A phenylalanine on a strand, with acidic side chains nearby, is the landmark of this site on the lipoate-binding glycine cleavage system H protein from Lactobacillaceae.

Target: MSESRPSLWQRLFSWWPRHKAPEPSVTIKDGVWLEQRDQGHYRLGLSSDALDQIGEISFADLPVLDGDVLAEGDDILEVESDKAVENFKTPVAGTIIKVNEALITDPSRLNENSQSDNWVLDIQSH

Starting binder, with three helices: MLSLEEFDKLEDERFEVRVVLMVRYAMIQNYEKNGQPVPPELEEAYADVAKEYLKIRRKYYKAAKHHKGNNYKKKLKKYFKLYKKLKKELIQ

The two are predicted to dock like this:
Amino acid sequence: MSESRPSLWQRLFSWWPRHKAPEPSVTIKDGVWLEQRDQGHYRLGLSSDALDQIGEISFADLPVLDGDVLAEGDDILEVESDKAVENFKTPVAGTIIKVNEALITDPSRLNENSQSDNWVLDIQSH
Amino acid sequence: MLSLEEFDKLEDERFEVRVVLMVRYAMIQNYEKNGQPVPPELEEAYADVAKEYLKIRRKYYKAAKHHKGNNYKKKLKKYFKLYKKLKKELIQ
């Protein structure tokens, strides 16, 4: 019968990567996304892939405060699940402009698809 | 600047408040998962401890810059075990 009988599912999947829109000016390094907001001003957050590996979140905390000076690799987010505690690190050095304390009181924000809800901190690079 | 003894006490206080926060959060999540309305008194209790926790975390992390937190990992394990015990006992 017909040779060209790909299912709608096969067409959707084979085509998906070519039509995937580029992310906004956001870079991801080691599970942390980094969005440039202004010259030297970055917003940081945790990628959904990193969160999917953690599982059900019991608690999130930021071991840093507004005005703290960070080196690349310093801890910025501690996430606790039923399985483990994971620490995530800043990909850039700088001075913290603001931490998102709402993540501490509502850890489910980390699972939102909006960067306005799931951001961790804003930092000014030196 | 806090003494080592004062910092150790602050660290315990932070973890104690955090356990209460985590248990109350889990209780709220359990009501929502079961399609049940969250009791207003639980919502109020959660808001209260959340305000308390945000204050003590800021105090803690400010003090922590001047202390070598050698006990942090041990206390993290201790208080997480307490959280899991309380969650199991209070949320069936």

Every structure and outcome here comes from computer prediction, with no laboratory measurement behind it. Each step mutates the current lead, initially the starting binder. Residues belong to the binder unless marked as the target's.

Problem: R18 touches target F59 and pairs with target E78 and E80. L54 rests on target E101, I104 and T105, R58 meets target L65 and E101, and F80 grazes target E80. With R18->T, L54->F, R58->H and F80->Y, does predicted binding go down?

Solution: Yes, sharply. Y80 gains a hydrogen bond and F54 keeps the leucine's partners, but T18 and H58 form no salt bridges. Losing positive charge against this acidic surface probably contributes.

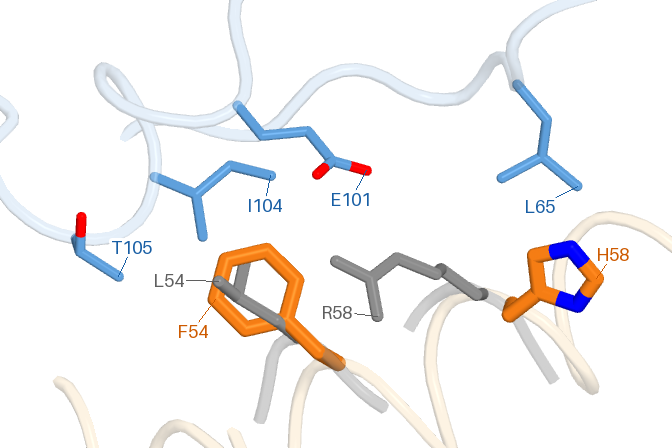
L54->F and R58->H near target L65, E101, I104 and T105, with old side chains gray, new ones orange and target residues blue. Each close-up shows one of several predicted models, with close polar atoms joined by dashes; the text counts only contacts that most of the models share.

Problem: R14 pairs with target D61. R57 bridges target D61 and E101, hydrogen-bonds to the backbone of target L62 and V64, and touches target I104. Is a variant with R14->V and R57->L worth synthesizing for tighter binding?

Solution: No, it is predicted to bind far worse, and it cannot be placed reliably. Neither hydrophobic replacement can supply arginine's charge or hydrogen bonds, a likely cause.

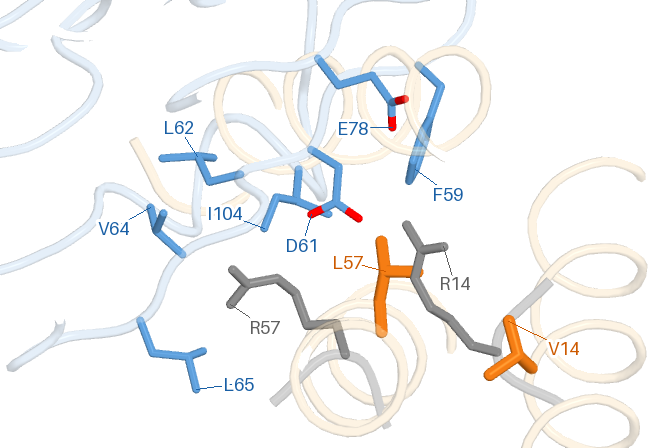
R57->L and R14->V overlaid on the earlier pose, near target D61, L62 and V64.

Problem: R14 and R57 share target D61, L54 covers target I104 and T105, and F80 skims target E80. Are R14->H, L54->I, R57->L and F80->Y tolerated without loss of predicted affinity?

Solution: No, modelled affinity falls steeply and the binding geometry is uncertain. The loss of both arginines is again a plausible reason.

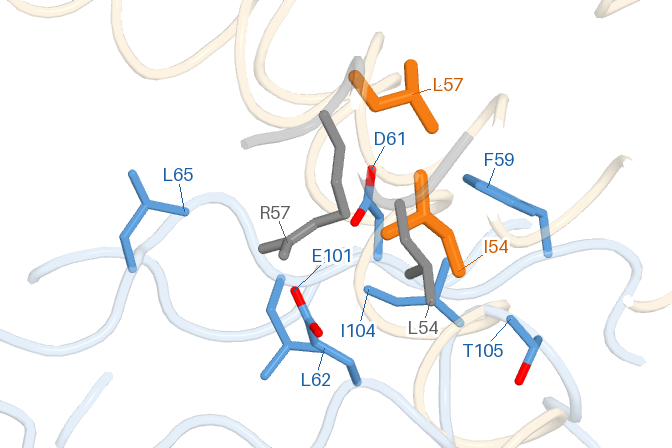
R57->L and L54->I overlaid on the earlier pose, near target D61, E101 and I104.

Problem: R18 and L21 flank target F59, Y61 hydrogen-bonds to target D61, and L76 touches target V85. If the binder carried R18->Q, L21->I, Y61->F and L76->I, would predicted binding strengthen?

Solution: No, it would weaken greatly. Q18 loses the salt bridges, I21 moves to target T105 and I76 to target F59. F61 keeps its packing but lacks the bonding hydroxyl. R57 also releases target D61, suggesting a disrupted polar network.

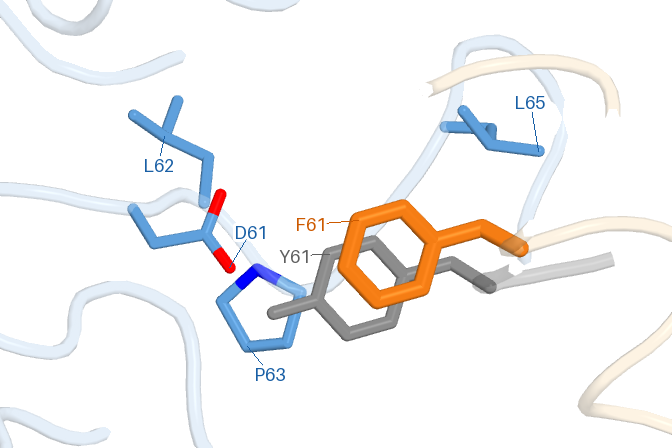
Y61->F beside target D61, L62, P63 and L65.

Problem: R57 links target D61 and E101, and Y72 hydrogen-bonds to target E78. With R57->L and Y72->E, does predicted binding drop?

Solution: Yes, heavily, and no dependable arrangement emerges. Keeping R14 is not enough here. R57's bonds are probably missed, and E72 may repel target E78.

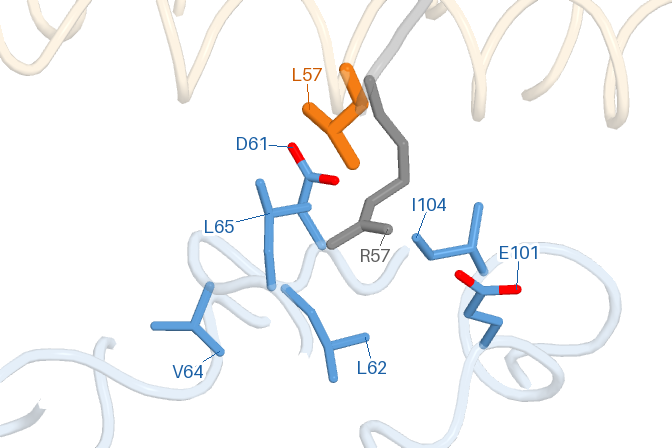
R57->L among target D61, L62, V64 and E101.

Problem: R18 and Y72 engage target E78, while R57 and R58 pair with target E101. Is the variant with R18->Y, R57->Y, R58->F and Y72->D worth making?

Solution: No, expected binding is far worse, with no trustworthy placement. Removing three positive charges and adding a negative one seems a poor match for an acidic site.

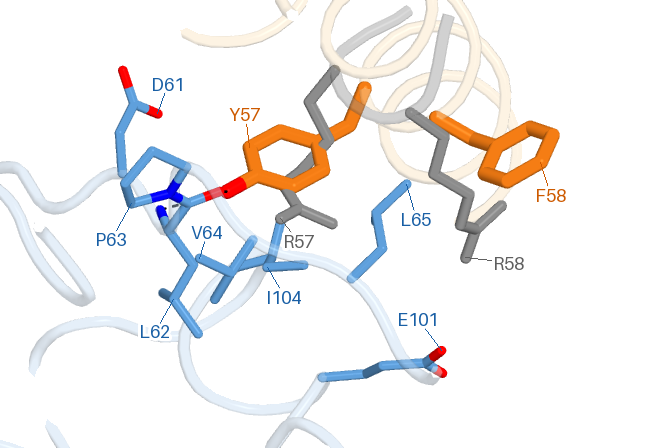
R57->Y and R58->F near target D61, L65 and E101.

Problem: A50 touches target T105, and L54 lies against target E101, I104 and T105. Are A50->P and L54->Q tolerated without loss of predicted affinity?

Solution: No, computed affinity falls. Q54 hydrogen-bonds to the backbone of target E101 but leaves target T105, and R18 takes over R57's bridge to target D61. P50 keeps its contact, though proline may strain the second helix.

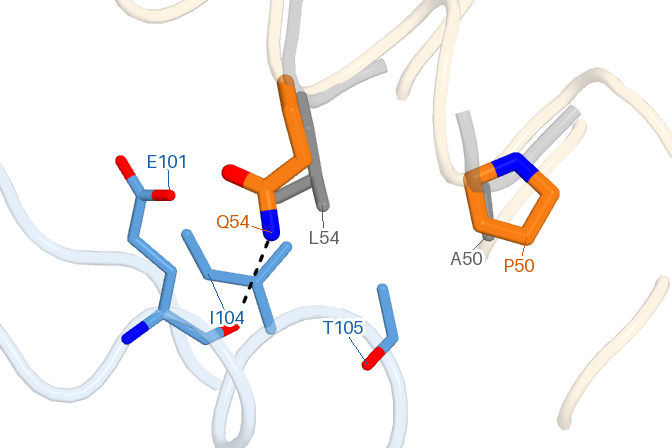
L54->Q and A50->P against target E101, I104 and T105.

Problem: L54 sits against target I104 and its neighbours, while K62 brushes target L65. With L54->A and K62->P, would predicted binding strengthen?

Solution: No, it would weaken. A54 makes no lasting contact, and P62 meets target L65 as R58 and Y61 leave it. Both the small alanine and a proline within the helix could be responsible.

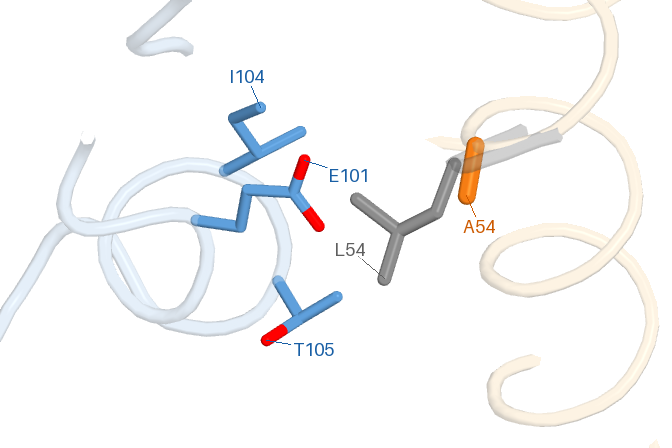
L54->A facing target E101, I104 and T105.

Problem: R18 and M22 touch target F59, Y25 rests on target P107, and R57 bonds to target D61 and E101. With R18->H, M22->Y, Y25->N and R57->Y, does predicted binding go down?

Solution: Yes, drastically, and the binder's position is unresolved. Every R57 replacement so far shares this result, which suggests an anchoring role, although none comes alone.

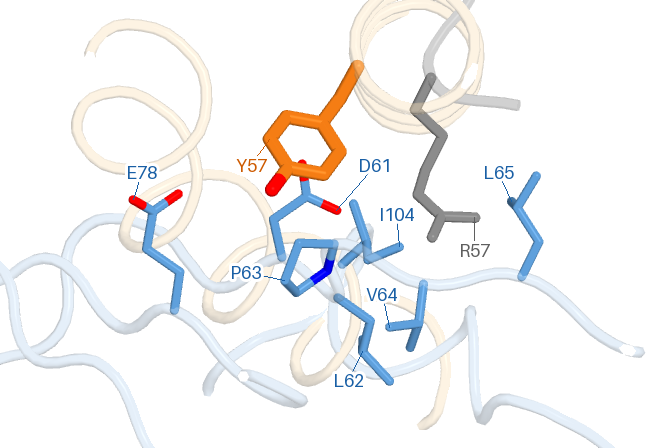
R57->Y overlaid on the earlier pose, near target D61, L62 and V64.

Problem: N34 has no stable target contact, and Y72 hydrogen-bonds to target E78. Is a variant with N34->K and Y72->R worth synthesizing for tighter binding?

Solution: Probably not, as predicted binding looks about the same and the current lead stays. K34 remains unengaged, while R72 forms a salt bridge with target E78, perhaps an even trade for the hydrogen bond.

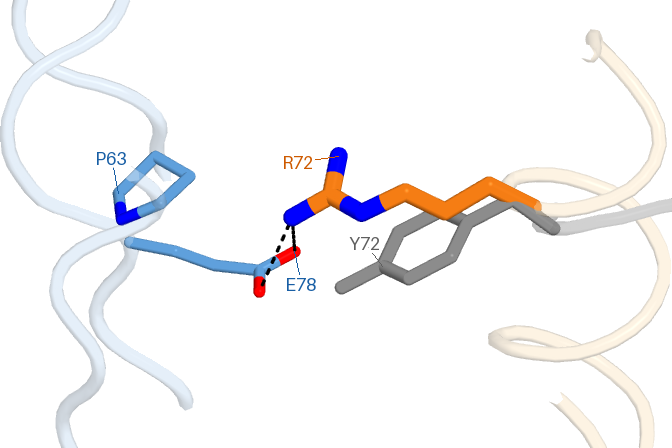
Y72->R near target P63 and E78.

Problem: L21 touches target F59, A50 meets target T105, and K62 grazes target L65. Y53 contacts target F59 and I104 and hydrogen-bonds to target D61. Are L21->V, A50->G, Y53->L and K62->E tolerated without loss of predicted affinity?

Solution: No, modelled affinity declines. V21 stays on target F59 and E62 meets target L65, but L53 leaves target D61 and G50 hardly reaches target T105. Smaller side chains probably fill the interface less well.

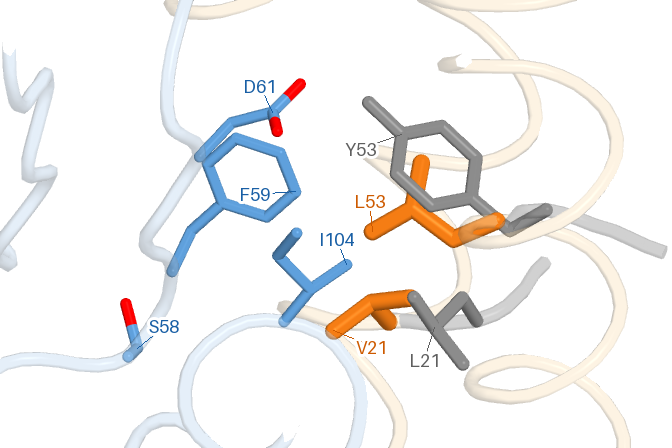
Y53->L and L21->V around target F59, D61 and I104.

Problem: R14 pairs with target D61, and L54 contacts target E101, I104 and T105. With R14->Y and L54->V, would predicted binding get stronger?

Solution: No, it would be much weaker. Y14 still hydrogen-bonds to target D61, but V54 loses target I104 and only skims the other two. Y53 also slips off target F59 and D61, so poorer packing along the second helix may be the cause.

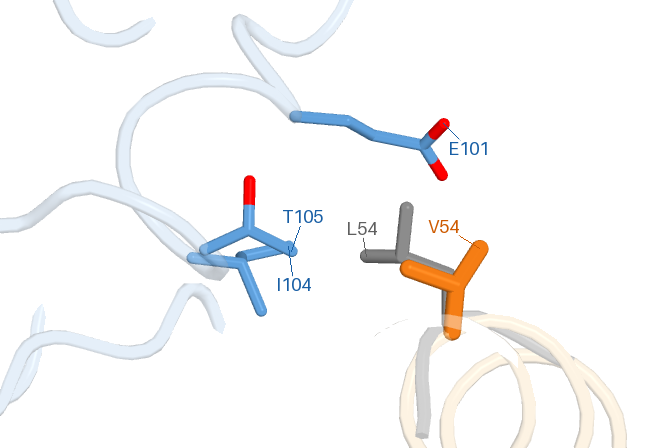
L54->V facing target E101, I104 and T105.

Problem: Y46 hydrogen-bonds to the backbone of target T105, and Y53 to target D61. R58 meets target L65 and E101, and L76 touches target V85. With Y46->A, Y53->F, R58->Y and L76->K, does predicted binding go down?

Solution: No, it goes up, and this variant becomes the current lead. A46 loses contact, but Y25 now touches target F59 and hydrogen-bonds to the backbone of target I104 and T105. F53 keeps the ring's packing, Y58 lies on target L65, and K76 pairs with target E78. These gains may outweigh the lost bonds, though no single mutation can take the credit.

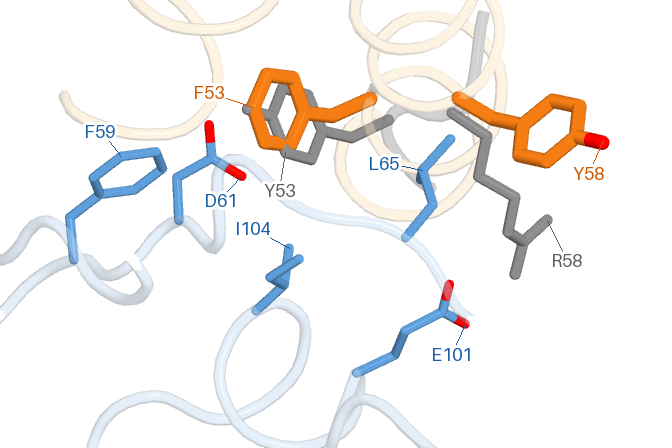
Y53->F and R58->Y near target F59, D61, L65 and I104.

Problem: In the current lead, R14 pairs with target D61 and F80 rests on target V85. Is a variant with R14->F and F80->Y worth synthesizing?

Solution: Yes, it is predicted to bind better, and both mutations are carried forward. F14 scarcely reaches target D61, which R18, R57 and Y61 still engage. Y80 keeps target V85 and adds a hydrogen bond to target E80. That bond may help, although the same mutation also appears in two much poorer variants.

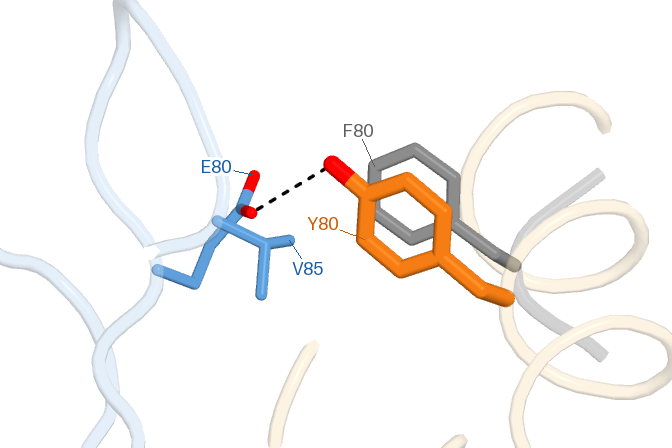
F80->Y beside target E80 and V85.

Problem: R18 now bridges target D61 and E78, M22 touches target E80, and both contact target F59. Are R18->Q and M22->W tolerated without loss of predicted affinity?

Solution: No, computed affinity plunges and the binder shifts. Q18 has no salt bridges, W22 spreads over target F59, A60 and P107, and L21 and Y25 leave target F59. Lost charge and added bulk may both contribute.

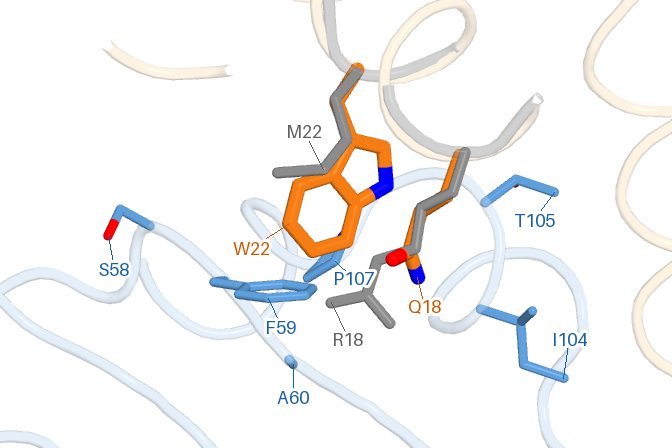
M22->W and R18->Q near target F59, A60 and P107, with the old binder overlaid on the new pose.

Problem: R18 pairs with target D61 and E78, while Y61 hydrogen-bonds to target D61 and covers target P63 and L65. With R18->H and Y61->S, would predicted binding strengthen?

Solution: No, it would weaken severely, with no reliable model of the complex. Histidine is mostly uncharged and serine is short, so both grips on target D61 are probably lost.

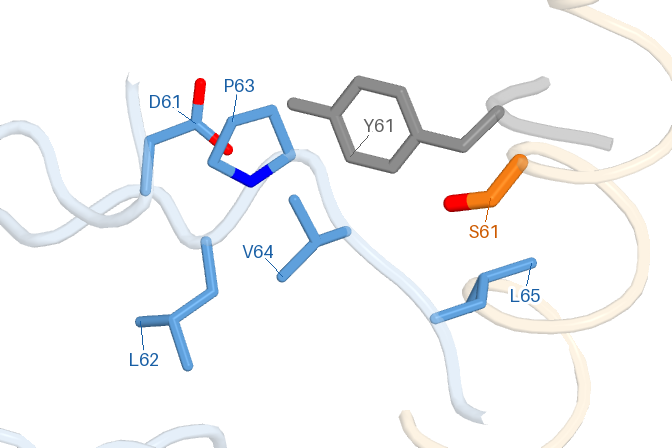
Y61->S near target D61, P63 and L65.

The best design carries R14->F, Y46->A, Y53->F, R58->Y, L76->K and F80->Y. It is predicted to bind far better than the starting binder, with a confidently modelled interface.

Final binder: MLSLEEFDKLEDEFFEVRVVLMVRYAMIQNYEKNGQPVPPELEEAAADVAKEFLKIRYKYYKAAKHHKGNNYKKKKKKYYKLYKKLKKELIQ

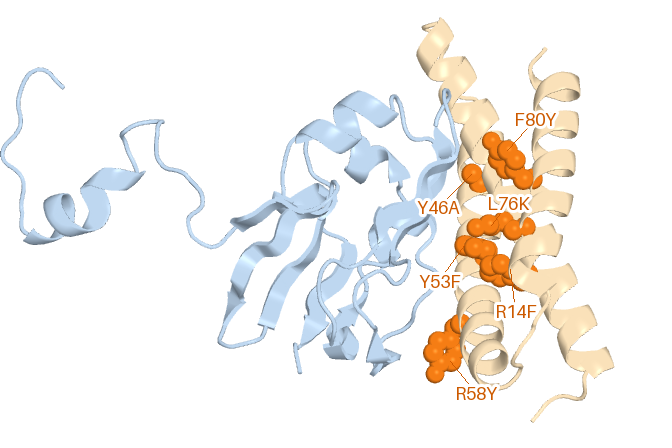
The whole final complex, with the target pale blue, the binder pale orange and side chains that differ from the start as orange spheres.

The predictions favor arginine at binder positions 18 and 57, the first bridging target D61 and E78, the second bridging target D61 and E101 while bonding to the target's loop backbone. They favor L21, M22, Y25 and an aromatic ring at 53 around target F59, leucine at 54 against target I104, and tyrosine at 61 to bond with target D61 and cover target P63 and L65. Y58 on target L65, K76 at target E78 and Y80 at target E80 accompany the improvements, while the original bonds from positions 14, 46, 53 and 58 appear dispensable in these combinations.

The predictions argue against replacing R18, R57, L54 or Y61, putting proline or glycine in the second helix, and facing target E78 with an acid. Since mutations always come in groups, each of these preferences is an inference.